Mutations in a minibinder against the glucose-specific enzyme IIA

The target was the glucose-specific phosphotransferase enzyme IIA component from Actinomycetota.

Target sequence: MSNTSVLAPVAGRAVPLSDVPDPVFSAGMVGYGAAVDPPREVIDAVAPVAGKVLKLMPHAYVIMTPDNVGVLVHLGLDTVALDGEGFTTHVSQGDDVAAGQKVITYDVPAIEAKGLNPIVPVVVMDQRDAEAITPAEAVLEGAVIAHGDGLFIAAT

Starting binder: MKIYKFKSWKELGKFNEYLYILALFHLDMDNDDDEGGEPFEVDLKGIRYKMFKKKGIIYVIKL

Predicted structure:
């Protein structure tokens, strides 16, 4: 099809996916992309692309673009164990969302207080070709990024 | 070969979140039927799994 521009769903320090301290995410086993290490405050995670909320979990979401590109945003590592503690959802599964639309309020300090890493992997589901992902300069430099800035471009 | 059966997505998530996320994407399509999408395989850290959904049950086969 074409290139998909994937926006940062949270502000913070942009991080190459290979640097995420989770061997499944960092190896692209779910899909390739990048990550953001968020500020330690309560933040809103937004939709990284326009599309349909295909899956909505308390701590993670998949937005499906009209071109059938699924983008997973996973808030923190191992956060499924919290059963929704520290997360407040603002959309429903099946909703259409605009890029930048608020999806989940993420209580980063609460996650960190439980000893979990709050880093946010952002991956294209099933994208097993790392060369299909062009990270933004901020990712390559480890620079600060705002939510809504371009995080990476995915060739599809 | 070991076969696991889960009656809910939550049970699968407690078993292995990565398999849960992949299964939601591949097997829990918008139509919400008993059989879901096509069966798929995944390799997680050298362990191969085959997954499918039938009659509301999520099957995970460790190969």
């Amino acid at each position: 099809m074409s290139n998909t521009s994937v926006l940062a769903p949270v502000a913070g320090r942009a991080v190459p996916l290979s640097d995420v301290p989770d061997p499944v995410f960092s190896a692209g086993m779910v899909g390739y992309g990048a990550a953001v290490d968020p500020p330690r405050e309560v933040i809103d995670a937004v939709a990284p692309v326009a599309g349909k909320v295909l899956k909505l979990m308390p701590h993670a979401y998949v937005i499906m673009t009209p071109d059938n590109v699924g983008v997973l945003v996973h808030l923190g590592l191992d956060t499924v164990a919290l059963d929704g503690e520290g997360f407040t959802t603002h959309v429903s599964q099946g909703d259409d969302v605009a890029a930048g639309q608020k999806v989940i309020t993420y209580d980063v300090p609460a996650i960190e207080a439980k000893g979990l890493n709050p880093i946010v992997p952002v991956v294209v589901m099933d994208q097993r070709d790392a060369e299909a992902i062009t990270p933004a300069e901020a990712v390559l430099e480890g620079a600060v990024i705002a939510h809504g800035d371009g995080l990476f471009i995915a060739a599809t | 070969m070991k076969i696991y059966k889960f009656k809910s997505w939550k049970e699968l998530g407690k078993f292995n979140e990565y398999l849960y996320i992949l299964a939601l994407f591949h097997l829990d399509m918008d139509n919400d039927d008993d059989e879901g999408g096509e069966p798929f395989e995944v390799d997680l850290k050298g362990i191969r799994y085959k997954m499918f959904k039938k009659k509301g049950i999520i099957y995970v086969i460790k190969l």

All structures and binding outcomes here were predicted by computer, not measured in an experiment.

Mutant 1 put serine in place of Ile21, in the binder's second helix, and predicted affinity was far lower. The isoleucine had rested against the target's Leu72 and Met125, whereas the mutant had no reliable bound position. A small polar side chain was probably a poor match for those greasy partners. The starting binder remained the best design so far.

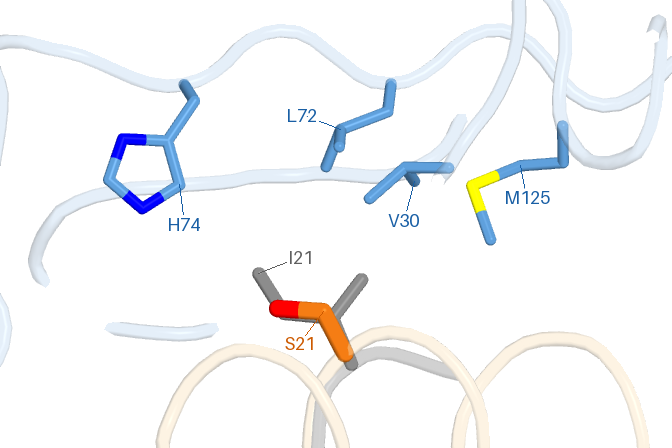
Serine (orange, new) in place of Ile21 (gray, old), overlaid on the earlier pose, with the target's Val30, Leu72, His74 and Met125 in blue. Throughout, dashed lines are the polar contacts of just the one model drawn; the text counts only contacts that most of the models share.

Mutant 2 had tryptophan in place of Glu17 and glutamate in place of Leu24, both in the second helix, and was predicted to weaken binding. Glu17 had hydrogen-bonded to the target's His59 and His74, and Leu24 had leaned on its Lys55. The mutant could not be placed with confidence. Either the bulky ring or the charge replacing leucine could have been responsible, and neither was kept.

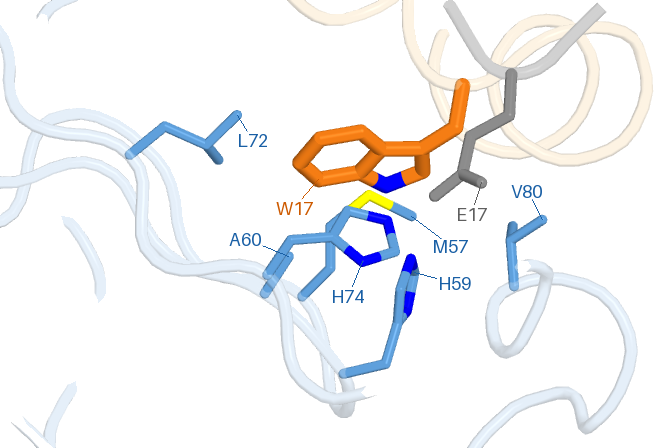
Tryptophan in place of Glu17, with the target's His59, His74 and Val80.

Mutant 3 placed leucine at both Tyr18 and Ile21, leaving predicted affinity about the same. The binder shifted. Position 18 lost its hydrogen bond to the target's Asp22 and lay against its Val24, Met29 and Val30, while Leu21 met the target's Phe25 and Val30. The binder's Glu17 left the two histidines, and its first helix gained contacts. Gains and losses may have cancelled, and the pair was not carried forward.

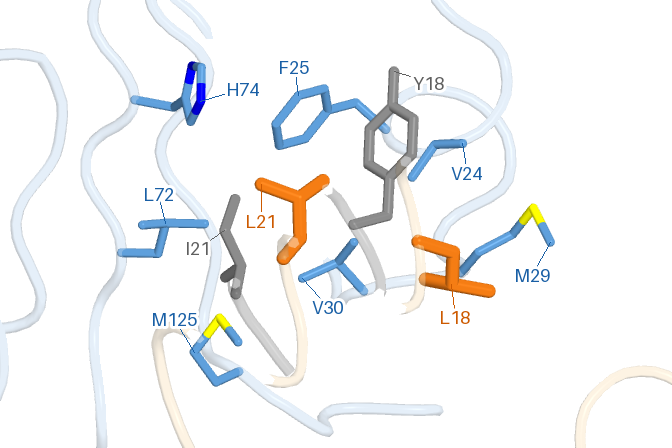
Leucines in place of Tyr18 and Ile21, with the target's Val24, Phe25, Met29 and Val30.

Mutant 4, with tyrosine in place of the binder's Phe25 in the second helix, was predicted to strengthen binding. The ring stayed against a largely hydrophobic patch, the target's Leu54, Val62, Met64, Gly70 and Met125, and lost contact with its Asp126. No hydrogen bond appeared for the added hydroxyl, so the contacts did not explain the gain. This became the best design so far.

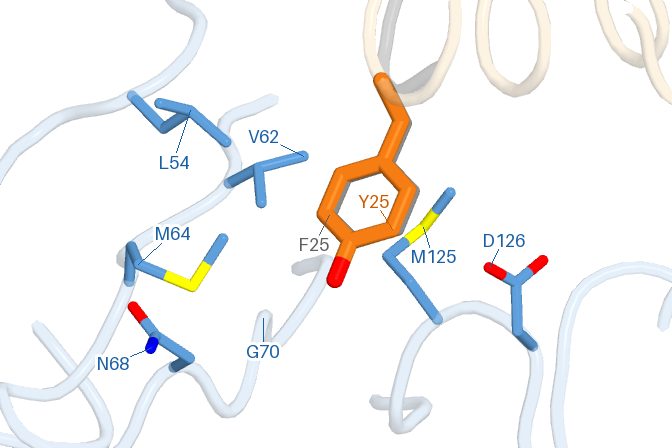
Tyrosine in place of the binder's Phe25, with the target's Leu54, Val62, Met64 and Met125.

Mutant 5 combined lysine in place of Tyr25 with isoleucine in place of Asp43, and predicted affinity was much lower. No dependable complex emerged. Asp43, in the binder's second strand, had only grazed the target's Met29, so the likelier cause was trading a ring for a charge on the hydrophobic patch, although the two were not tested apart. Both were dropped.

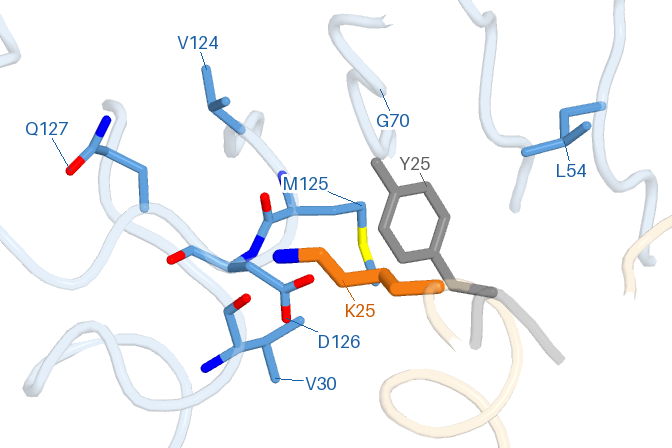
Lysine in place of Tyr25, overlaid on the earlier pose, with the target's Leu54, Gly70 and Met125.

Mutant 6 brought lysine in place of Glu17 and tryptophan in place of Leu22, and predicted affinity was higher. In a shifted pose, Lys17 formed salt bridges with the target's Asp22 and Asp78, and the binder's Tyr20 held the histidines that Glu17 had bound. Trp22 kept the leucine's contact with the target's Val30 and also reached its Met125 and Asp126. Complementary charge and a broader ring may both have helped, despite the binder's Tyr18 losing its hydrogen bond. Both mutations joined the best design so far.

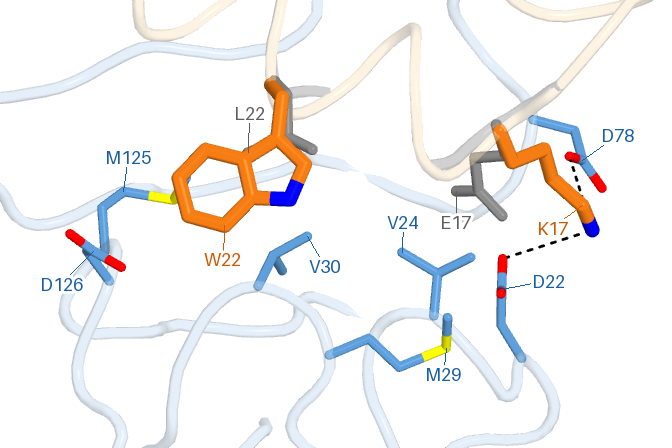
Lysine in place of Glu17 and tryptophan in place of Leu22, the old binder overlaid on the new pose, with the target's Asp22, Val30, Asp78 and Met125.

Mutant 7, with tryptophan in place of Tyr18 and lysine in place of Leu24, was predicted to weaken binding greatly. Tyr18 had lain against the target's Met29 and Val30, and Leu24 against its Met57, but the mutant's placement was uncertain. The larger ring may have been crowded, or the lysine may have been ill suited to a hydrophobic contact near the target's Lys55. Neither was retained.

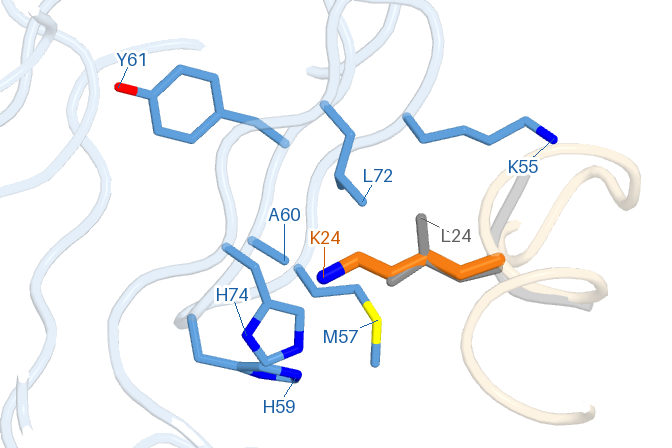
Lysine in place of Leu24, overlaid on the earlier pose, with the target's Lys55, Met57 and Leu72.

Mutant 8 carried methionine in place of Leu24 and glutamate in place of His26, with essentially no change in predicted affinity. Met24 touched the target's Lys55 as well as its Met57, while Glu26, like the histidine, only brushed that lysine. Position 24 apparently tolerated another hydrophobic chain, but the best design so far stood.

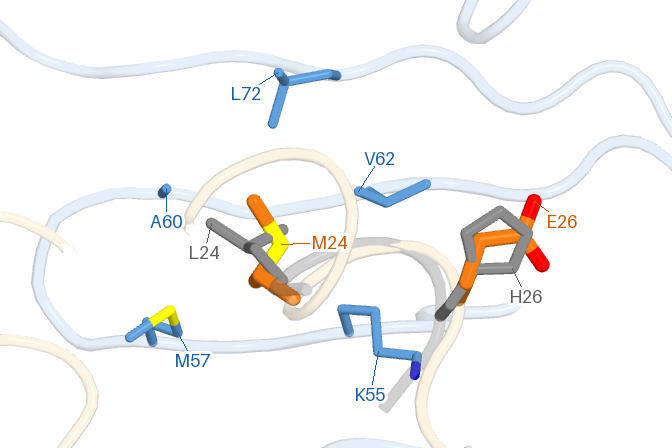
Methionine in place of Leu24 and glutamate in place of His26, with the target's Lys55 and Met57.

Mutant 9 put glutamate in place of Leu27 and asparagine in place of Asp28, in the loop after the second helix, and predicted affinity was lower. Backbone hydrogen bonds from binder positions 25 and 27 to the target's Lys55 disappeared, as did packing by the binder's Met29. The binder's Asp30 gained a salt bridge to that lysine, seemingly too little to compensate. The pair was set aside.

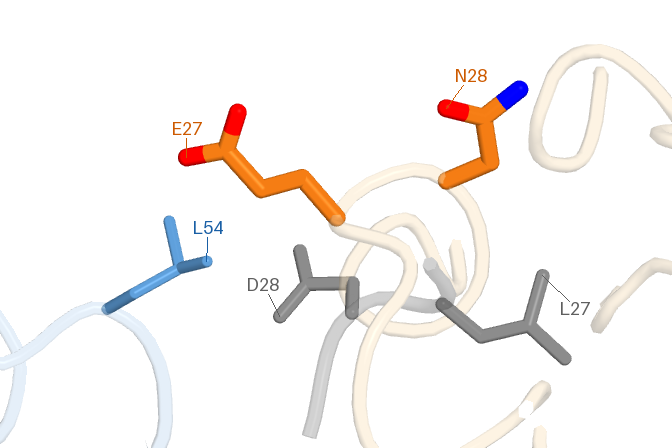
Glutamate in place of Leu27 and asparagine in place of Asp28, the old binder overlaid on the new pose, with the target's Leu54.

Mutant 10, with asparagine in place of Asp30 in the same loop, was predicted to bind about equally well. The aspartate had scarcely reached the target's Gln93, and the asparagine found no lasting partner, so removing the charge seemed to matter little here. The best design so far was unchanged.

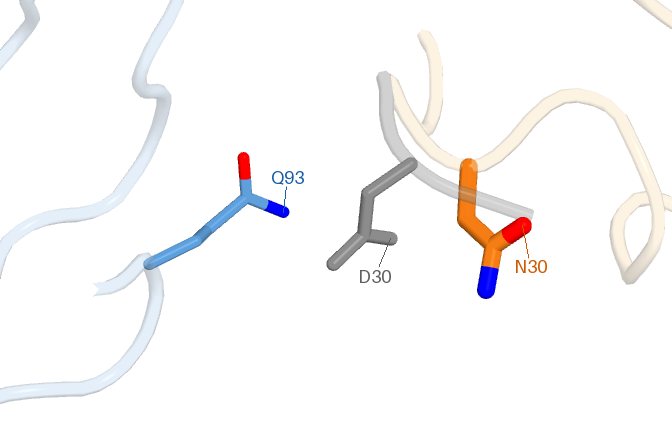
Asparagine in place of Asp30, with the target's Gln93.

Mutant 11 had tryptophan in place of Tyr20, in the second helix, and predicted affinity was far lower. The tyrosine had hydrogen-bonded to the target's His59 and His74 and nestled against its His74 and Val80. With tryptophan, no convincing binding mode was found. The larger ring, lacking the hydroxyl, probably could not reproduce that arrangement, and tyrosine stayed.

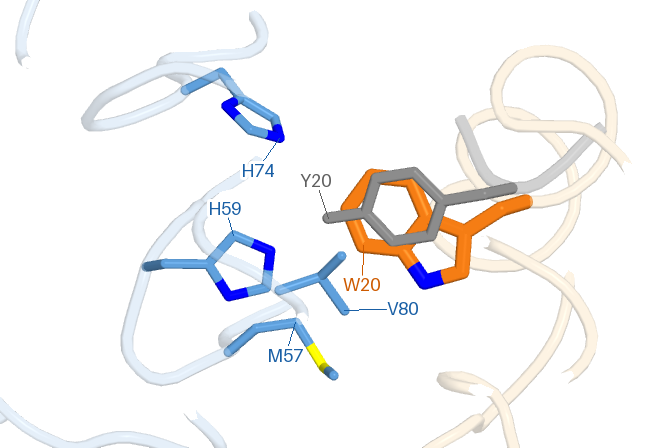
Tryptophan in place of Tyr20, with the target's His59, His74 and Val80.

Mutant 12 put phenylalanine in place of the binder's Met29, and predicted affinity held about level. This loop position kept its contact with the target's Met57 but lost its Lys55, while the binder's Leu24 reached the target's Leu72. Either hydrophobic side chain appeared adequate, and methionine was retained.

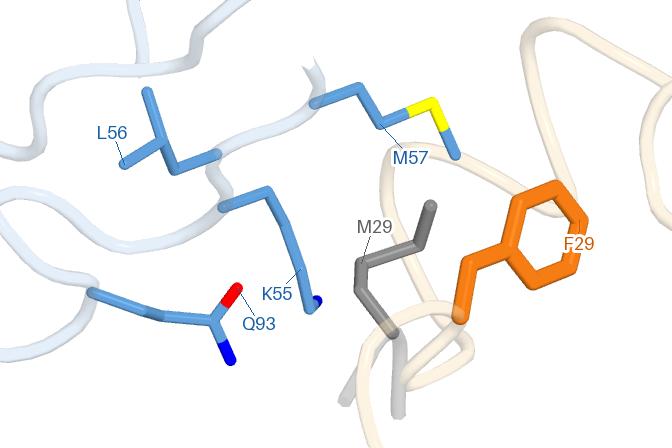
Phenylalanine in place of the binder's Met29, with the target's Lys55 and Met57.

Mutant 13, with methionine in place of Tyr25, was predicted to weaken binding sharply. The backbone hydrogen bond to the target's Lys55 survived, but the side chain left the target's Leu54, Val62 and Met64 for its Val30 and Leu72. The binder's Ile21 and Trp22 also lost their hold on the target's Met125. Hydrophobicity alone thus seemed insufficient, and a rigid ring may have helped seat the neighbouring residues. Tyrosine was kept.

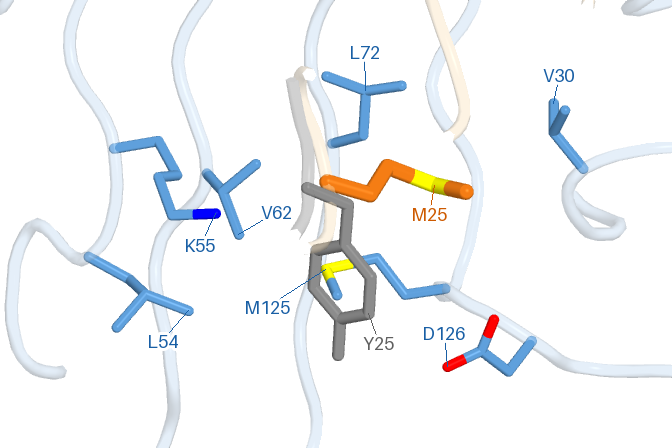
Methionine in place of Tyr25, with the target's Val30, Leu54, Val62, Leu72 and Met125.

Mutant 14 paired valine in place of Ile21 with tyrosine in place of Asp30, and predicted affinity was lower. Valine, one carbon smaller, still touched the target's Val30 and Met125 but no longer its Phe25 or Leu72. Tyr30 made no stable contact, and the binder's Tyr25 lost its backbone hydrogen bond. Reduced packing at position 21 was a plausible cause, though not an isolated one. Both mutations were discarded.

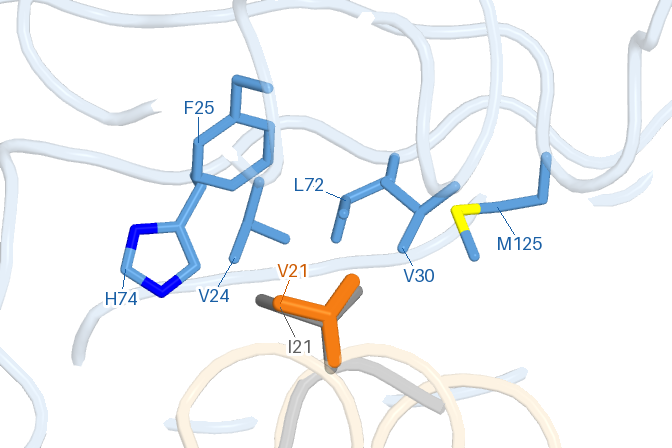
Valine in place of Ile21, with the target's Phe25, Val30, Leu72 and Met125.

Mutant 15 had leucine in place of Trp9, in the first helix, and asparagine in place of Asp30, and predicted affinity was far higher. Leu9 rested on the target's Met57, as tryptophan had. Asn30 now hydrogen-bonded to the target's Leu56 backbone and Gln93, and the binder's Asp28 also bonded to that glutamine. Because the asparagine alone had made no difference in mutant 10, the gain appeared to need the leucine, whose smaller size perhaps let the loop settle. This became the best design so far.

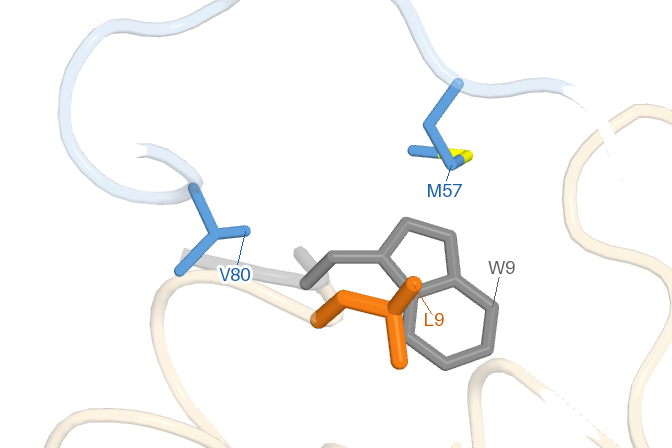
Leucine in place of Trp9, with the target's Met57 and Val80.

Mutant 16, with tyrosine in place of Asp28, was predicted to weaken binding. The ring lay against the target's Lys55 and Gln93, but the aspartate's hydrogen bond to that glutamine was gone, as was the bond from the binder's Asn30 to the target's Leu56 backbone. Packing seemed a poor exchange for these polar links, and the mutation was not adopted.

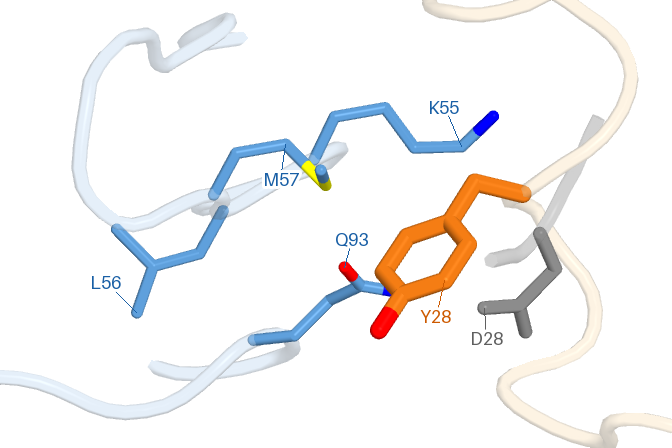
Tyrosine in place of Asp28, with the target's Lys55, Leu56 and Gln93.

The best design overall was mutant 15, which differed from the start by Leu9, Lys17, Trp22, Tyr25 and Asn30. Its interface was modelled with confidence, and its predicted affinity was far higher than the starting binder's.

Final binder: MKIYKFKSLKELGKFNKYLYIWALYHLDMNNDDDEGGEPFEVDLKGIRYKMFKKKGIIYVIKL

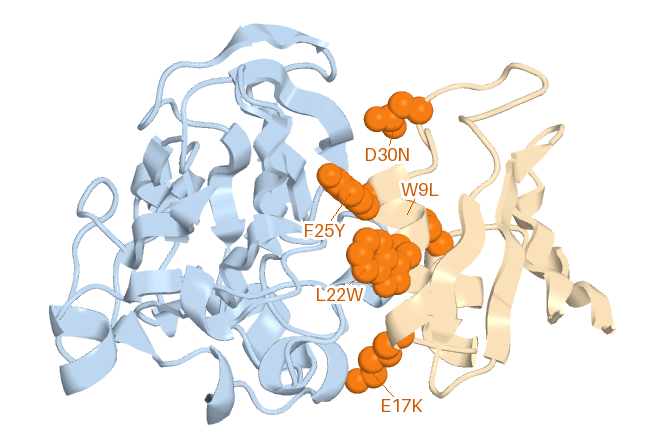
The whole final complex, with the target in pale blue, the binder in pale orange and the side chains that differ from the start as orange spheres.

The predictions favored a second helix that covered the target's hydrophobic surface around Met125, with a large aliphatic side chain such as isoleucine at position 21 and an aromatic ring, preferably tyrosine, at 25. They favored tyrosine at 20 for the target's two histidines and, tested only as a pair, lysine at 17 for its aspartates with tryptophan at 22. Beyond that helix, they preferred leucine to tryptophan at 9, alongside small hydrogen-bonding side chains at 28 and 30 facing the target's Gln93. Binder positions 24 and 29 accepted other hydrophobic residues.

The changes to avoid, by these predictions, were a smaller or polar side chain at 21, loss of the ring at 25, tryptophan at 20 and tyrosine at 28. Charge at 24 was also suspect, although it appeared only in double mutants.